The target was a pyridoxamine 5'-phosphate oxidase family protein from Sporichthya, possibly a single domain of it, and the starting design was a 68-residue minibinder. Every structure and effect reported here came from computational prediction, and none was measured.

Target sequence: MSLPGSVVRHLDPLDEKTAMTLLAREQVGRLAFCMHGGPHIEVVNFVVVDGDVIFRIGVSAKLAALGRGGVFALQCDRINTGTRTGWTVTVQGPARTLSAEEVAALPIQPDPWAPGERPRVVCLTPRHIFGRVLSADE

Starting design: KPLRYFGMDITEFIPKVERLIESTKRAVERAREEGRSGRAEALSMVLDSLQDFLATLKRRRAAERAAQ

Co-folded model of the target and the binder:
């Protein structure tokens, strides 16, 4: 029995199949990477193709992070802040630039919503998949 | 070139999502039976997201058929 006015919160794992299925539904996420000794986060438009995360980047410092062999992460969520409930999905793994031939072979292209030149197409291969369910019981 | 979903075409993938939806519905029901109303609500948000995806997939399937 909880005390009057108390709330018990849980953060439970979400199985990988469900997590990847939720990710495949999404088109916008937060890409995380490291450069110049610090973390960076950017909103990206992406598609999931056969379990890989495909998105476009400009020719800027993101390419340098790829050249350093860094690990990239992408996160999506659905949170109801009023009830403090929802789910999150984070994937983490290596990324590489696709060749022009590989890009032409894609069944669907990532379509950036914002203007700007983004000639590079990147494939993030999830090696770790973190699904979580946030709940609050009273 | 039709989109592949984890090695499946859309006709194969839709039943997989439907099964996830059904198993999620059962998980919601179990949480309610156990008095875990907060968990039931959180799982209902997962369920809503899967149901939205299914609706999207059915629209994509219809669009693919119309383009043939």
């Amino acid at each position: 029995m909880s005390l009057p006015g108390s709330v018990v919160r849980h953060l439970d794992p979400l199985d990988e199949k469900t997590a990847m299925t939720l990710l495949a539904r999404e088109q916008v996420g937060r890409l995380a990477f490291c450069m110049h000794g610090g973390p960076h986060i950017e909103v990206v438009n992406f598609v999931v193709v056969d379990g890989d995360v495909i998105f476009r980047i400009g020719v800027s410092a993101k390419l340098a992070a790829l050249g350093r062999g860094g690990v990239f992460a992408l996160q999506c969520d659905r949170i109801n802040t009023g009830t403090r409930t929802g789910w999150t999905v984070t994937v983490q793994g290596p990324a590489r630039t696709l060749s022009a031939e590989e890009v032409a072979a894609l069944p669907i292209q990532p379509d950036p919503w914002a203007p700007g030149e983004r000639p590079r197409v990147v494939c993030l291969t999830p090696r770790h998949i973190f699904g979580r369910v946030l709940s609050a019981d009273e | 070139k039709p989109l592949r979903y984890f090695g499946m075409d859309i006709t194969e993938f839709i039943p997989k999502v439907e099964r996830l939806i059904e198993s999620t519905k059962r998980a919601v029901e179990r949480a309610r039976e156990e008095g875990r109303s907060g968990r039931a609500e959180a799982l209902s948000m997962v369920l809503d997201s899967l149901q939205d995806f299914l609706a999207t997939l059915k629209r994509r399937r219809a669009a693919e058929r119309a383009a043939q």

The binder's N-terminal loop lay against target Val49, Asp50, Pro107 and Ile108, with its Phe6 reaching target Met20 and Ala24. Binder Leu20, on the first helix, joined Leu50 and Phe53, on the second, around the target helix bearing Thr21 and Arg25. The earlier turns of the second helix crossed the target's strands near Trp87, and binder Arg36 and Arg39 formed salt bridges with target Asp137 and Asp12, respectively. All substitutions below were made in the binder.

## Candidate 1

Binding was evaluated for methionine 45 to threonine with phenylalanine 53 to aspartate, which together were predicted to hurt it badly. Met45 had packed on target Ile79, Asn80, Thr85 and Gly86, and Phe53 on target Thr21, Ala24 and Arg25. No reliable complex emerged, plausibly because both shorter, polar side chains gave up hydrophobic coverage.

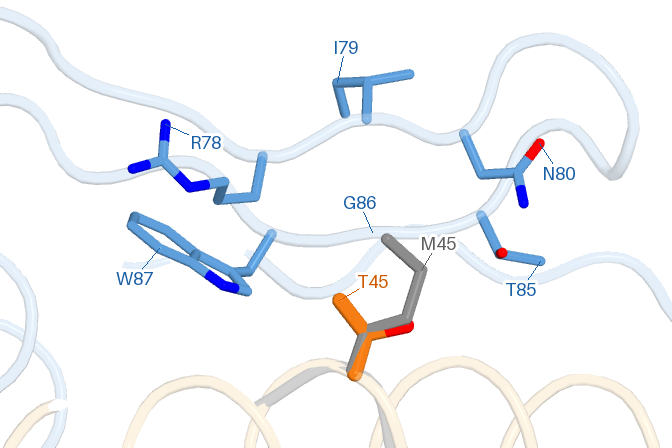
Methionine 45 to threonine near target Ile79, Asn80 and Thr85, with the variant laid onto the earlier pose, the old side chain gray, the new one orange and target residues blue. Each close-up shows one of several predicted models, with close polar atoms joined by dashes; some don't hold up in repeat predictions, and the text doesn't count them.

## Candidate 2

The consequence of leucine 50 to tyrosine was a large predicted loss. Leu50 had rested on target Thr21 and Leu22, and with tyrosine the binder could not be placed confidently. The ring and its hydroxyl probably did not fit this aliphatic contact.

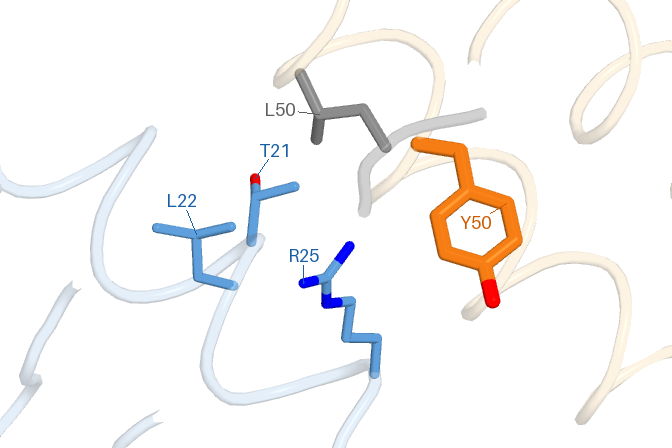
Leucine 50 to tyrosine beside target Thr21, Leu22 and Arg25.

## Candidate 3

With leucine 3 to tyrosine, predicted binding held. The loop residue kept its packing on target Pro107 and Ile108 and traded contact with target Val49 for a hydrogen bond to the target's Val48 backbone. The exchange seemed about even, and leucine stayed.

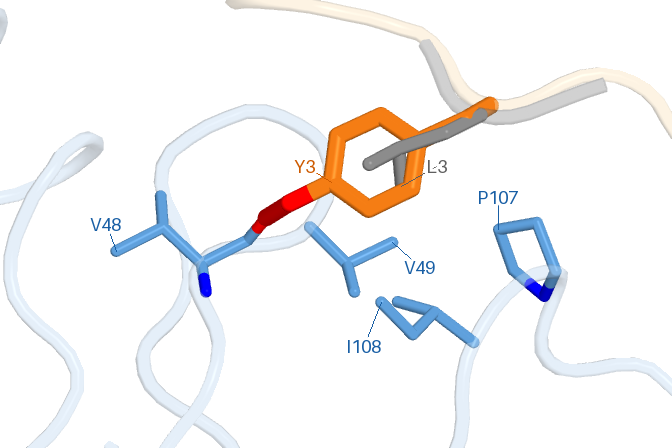
Leucine 3 to tyrosine among target Val48, Val49, Pro107 and Ile108.

## Candidate 4

Threonine 56 to valine neither helped nor hurt computed binding. Thr56, on the second helix, had no consistent target contact, and the similarly sized valine only grazed target Arg25. Farther away, binder Arg36 and Ser37 gained contacts without a net benefit, and the substitution was dropped.

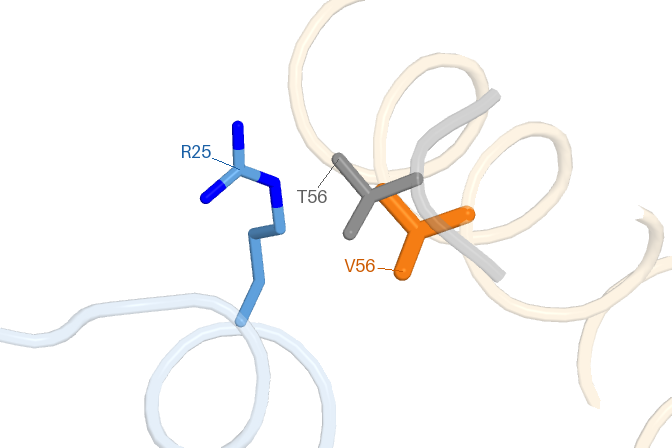
Threonine 56 to valine near target Arg25.

## Candidate 5

Alanine 42 to methionine, paired with aspartate 52 to glutamine, brought a large loss in predicted binding and left the pose uncertain. Ala42 had sat against target Ser135, while Asp52 had formed a salt bridge with target Arg25. Crowding at the first site, lost charge pairing at the second, or both could have been responsible.

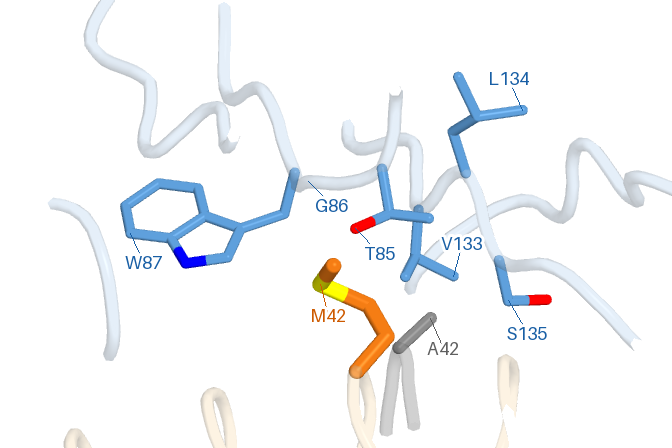
Alanine 42 to methionine near target Trp87, Val133 and Ser135.

## Candidate 6

For phenylalanine 53 to asparagine, modelled binding worsened, and no dependable pose remained. A small amide presumably could not replace the ring's broad contact with target Thr21, Ala24 and Arg25.

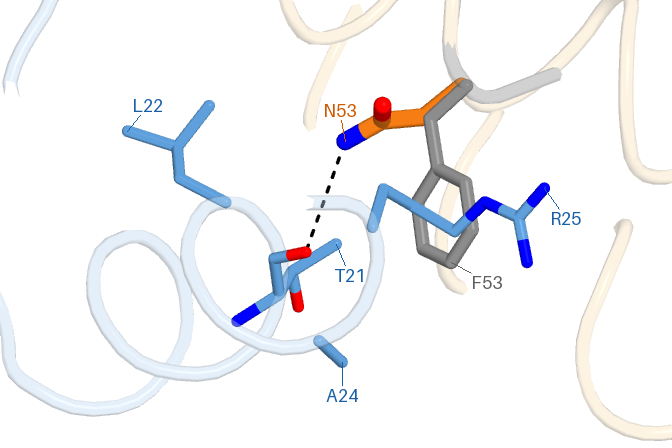
Phenylalanine 53 to asparagine beside target Thr21, Ala24 and Arg25.

## Candidate 7

Valine 17 to phenylalanine and glycine 38 to glutamine were evaluated together and hurt predicted binding severely. Val17 had only brushed target Thr21, and the Gly38 backbone had hydrogen bonded to target Asp137. Either added bulk might have obstructed the approach, but without a credible pose the cause stayed open.

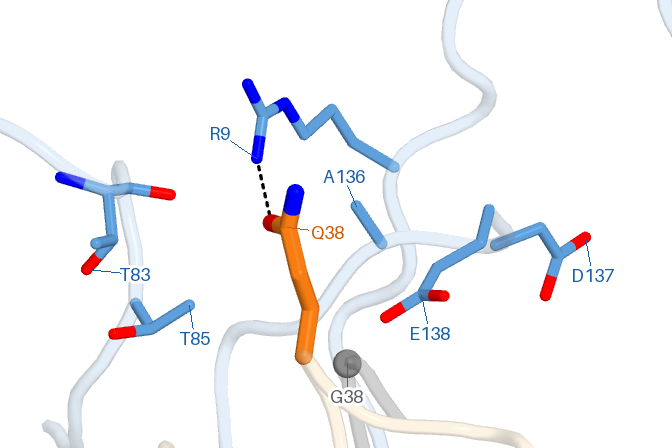
Glycine 38 to glutamine near target Thr83, Thr85 and Asp137.

## Candidate 8

Lysine 16 to glutamine produced a predicted gain. Lys16, on the first helix, had made no lasting target contact, and glutamine lightly touched target Lys17. So faint a contact explained little, though removing a positive charge near that lysine may have eased repulsion. This became the running best.

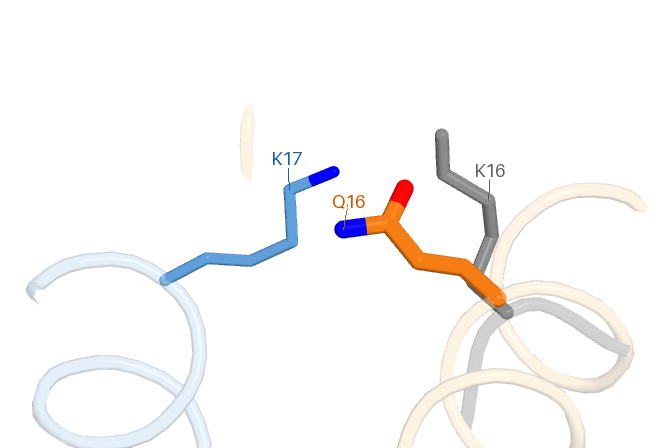
Lysine 16 to glutamine near target Lys17.

## Candidate 9

With lysine 1 to arginine, computed binding stayed about level. Lys1 had hydrogen bonded to the backbones of target Ala104 and Ala105 and packed along target residues 105 to 107. Arginine, also long and positive, kept the Ala105 bond and the Pro107 packing. The running best was unchanged.

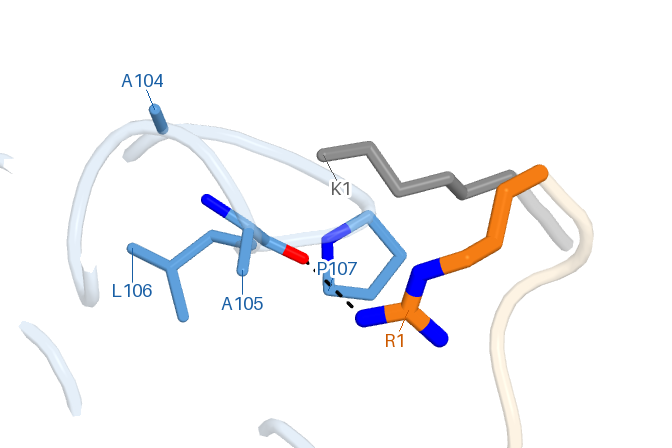
Lysine 1 to arginine beside target Ala104, Ala105 and Pro107.

## Candidate 10

Leucine 20 to threonine with alanine 42 to leucine was predicted to hurt binding greatly, and the binder found no clear placement. Threonine offered less nonpolar surface where Leu20 had met target Lys17 and Thr21. Leucine added bulk against target Ser135, as methionine had in candidate 5, but again with a second substitution present.

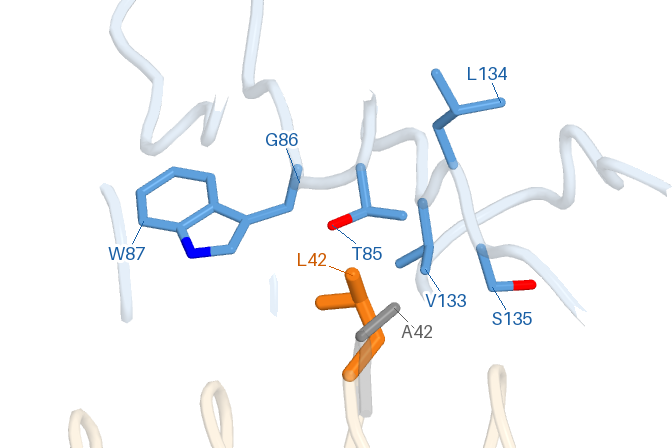
Alanine 42 to leucine near target Trp87, Val133 and Ser135.

## Candidate 11

The result of phenylalanine 13 to leucine was a large predicted loss. Phe13 had made only marginal contact with target Thr21, and leucine made no persistent one, too small a difference to explain the effect. Binder Lys1 also lost contacts with target Ala104, Ala105 and Pro107, so the first-helix ring may have helped position the N-terminal loop.

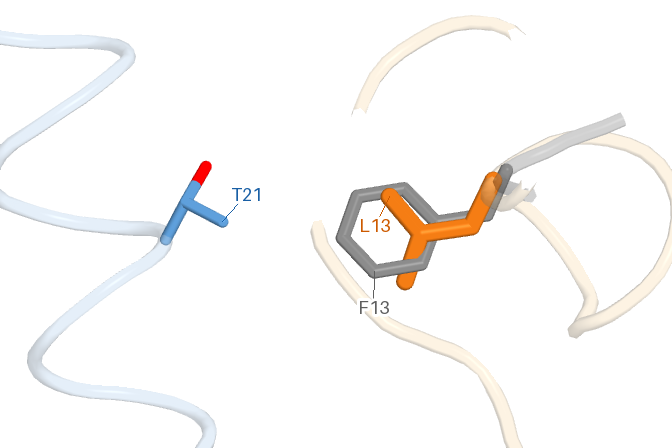
Phenylalanine 13 to leucine near target Thr21.

## Candidate 12

With phenylalanine 6 to histidine and leucine 20 to alanine, modelled binding worsened sharply. Phe6 had packed on target Met20, Ala24 and Gly51, and Leu20 on target Lys17 and Thr21. Both substitutions reduced hydrophobic surface against the same target helix, which may be why no trustworthy complex formed.

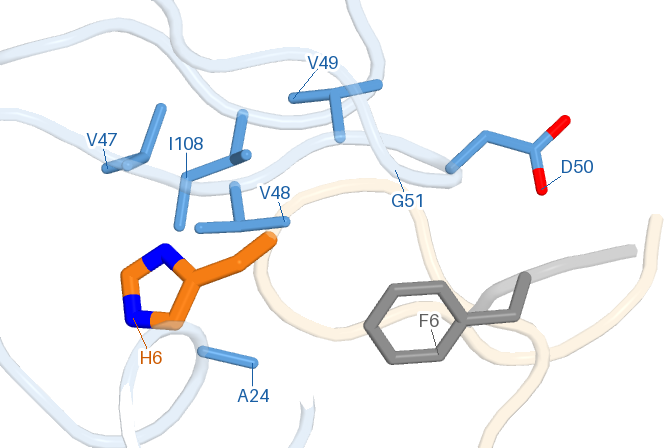
Phenylalanine 6 to histidine near target Ala24, Asp50 and Gly51, with the variant laid onto the earlier pose.

## Candidate 13

Glycine 7 to arginine, combined with glutamate 41 to histidine, hurt predicted binding badly and left the pose unresolved. The Gly7 backbone had hydrogen bonded to target Asp50, and Glu41 had lain against target Thr85. The loop may have needed glycine's conformational freedom, although the histidine could equally have been at fault.

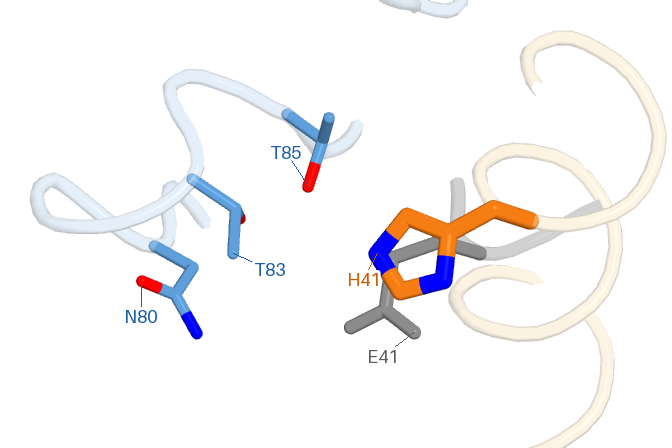
Glutamate 41 to histidine near target Asn80, Thr83 and Thr85.

## Candidate 14

Phenylalanine 53 to isoleucine gave a loss in computed binding. Isoleucine still packed on target Thr21 and Arg25, but met target Leu22 in place of Ala24, and binder Phe6 lost Ala24 too. Taken with the asparagine result, this suggested that the ring's size and flat shape mattered as well as its hydrophobicity.

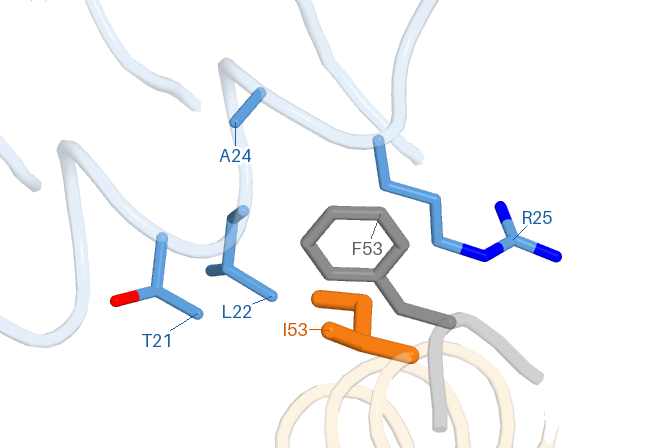
Phenylalanine 53 to isoleucine beside target Thr21, Leu22, Ala24 and Arg25.

## Candidate 15

For serine 49 to asparagine, predicted binding improved. Asparagine preserved the hydrogen bond to target Trp87 and the backbone bond to target Arg25, while its packing moved from Trp87 to Arg25. Binder Leu43, Val46 and Asp52 gained packing, although Ala42 lost some. The longer polar side chain seemed to seat the second helix better, and this became the running best.

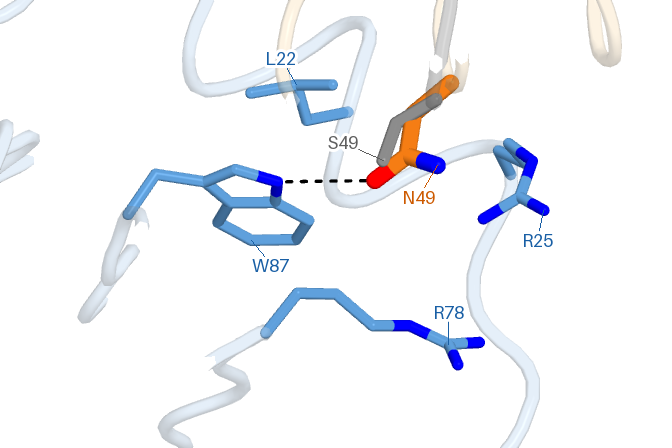
Serine 49 to asparagine among target Arg25, Arg78 and Trp87.

## Candidate 16

Lysine 1 to arginine with asparagine 49 to aspartate was predicted to help binding. Residue 1 kept its packing on target Ala105 but lost target Pro107. Asp49 retained asparagine's hydrogen bonds and added salt bridges to target Arg25 and Arg78, despite lying near the like-charged target Glu26. Arginine alone had been neutral in an earlier background, so the salt bridges were the likelier cause, though aspartate was never tested alone. Both substitutions entered the running best.

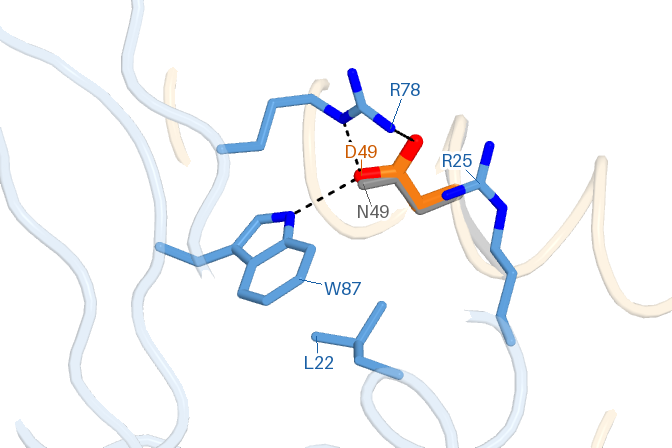
Asparagine 49 to aspartate among target Arg25, Arg78 and Trp87.

## Candidate 17

Arginine 1 to phenylalanine with phenylalanine 6 to tyrosine caused a large predicted loss. Packing between residue 1 and target Ala105 dwindled to a faint touch. Tyr6 still lay on target Met20 and Gly51, but the backbone hydrogen bond to target Asp50 was gone. Either substitution could have unsettled the loop.

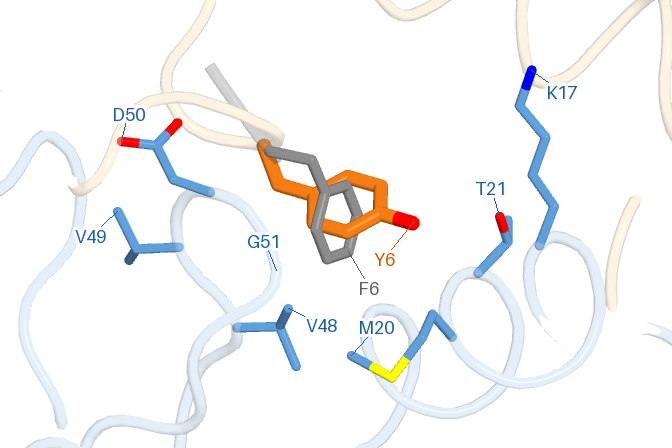
Phenylalanine 6 to tyrosine near target Met20, Asp50 and Gly51, with the old binder laid onto the new pose.

## Candidate 18

With aspartate 49 to proline, computed binding fell steeply. Proline packed on target Leu22 and Arg25 and kept the backbone bond to Arg25, but gave up both salt bridges and its hydrogen bond to target Trp87. Lacking a backbone NH, it may also have distorted the helix, which would fit the contacts lost at binder Arg36, Ser37 and Leu43.

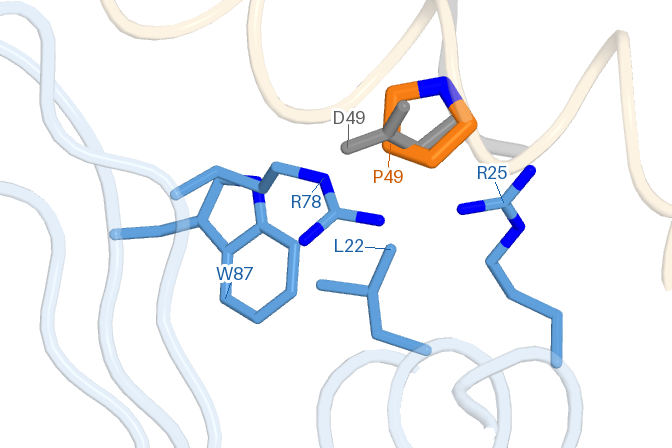
Aspartate 49 to proline among target Leu22, Arg25, Arg78 and Trp87.

## Candidate 19

Glycine 7 to aspartate with arginine 39 to leucine hurt predicted binding. Residue 7 lost its backbone bond to target Asp50, perhaps through charge repulsion or a changed loop shape, and binder Leu3, Arg4 and Phe6 also lost contacts. Leu39 kept the backbone bond to target Asp137 and packed on target Ser135, but forfeited the salt bridge to target Asp12. The two effects could not be separated.

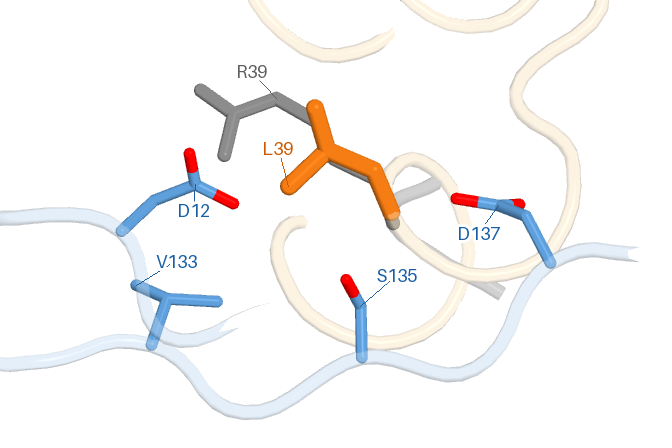
Arginine 39 to leucine near target Asp12, Ser135 and Asp137.

## The resulting design

Candidate 16 was the overall best, with a confidently modelled interface and far better predicted binding than the start. Its net substitutions were lysine 1 to arginine, lysine 16 to glutamine and serine 49 to aspartate.

Final sequence: RPLRYFGMDITEFIPQVERLIESTKRAVERAREEGRSGRAEALSMVLDDLQDFLATLKRRRAAERAAQ

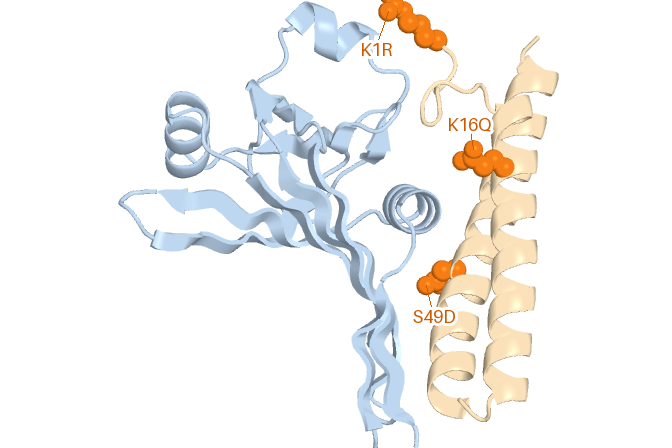
The whole final complex, with the target pale blue, the binder pale orange and the side chains that differ from the start as orange spheres.

## What the target wanted

The predictions favored a hydrophobic patch against the target helix around Thr21, with leucine at binder position 50 and phenylalanine at 53, supported by binder Phe13. Beside it, they favored a hydrogen-bonding side chain at binder position 49, with aspartate in the best design pairing with target Arg25 and Arg78 while bonding to Trp87. Neutral glutamine was preferred to lysine at binder position 16. Binder positions 1, 3 and 56 tolerated arginine, tyrosine and valine, respectively.

Evidence elsewhere came only from paired substitutions and was less certain. It favored keeping binder Phe6, Leu20 and Met45 for packing, Gly7, Gly38 and Ala42 small, and Arg39 and Asp52 opposite their charged partners. The predictions argued most directly against tyrosine at binder position 50, proline at 49, and giving up the aromatic ring at 13 or 53.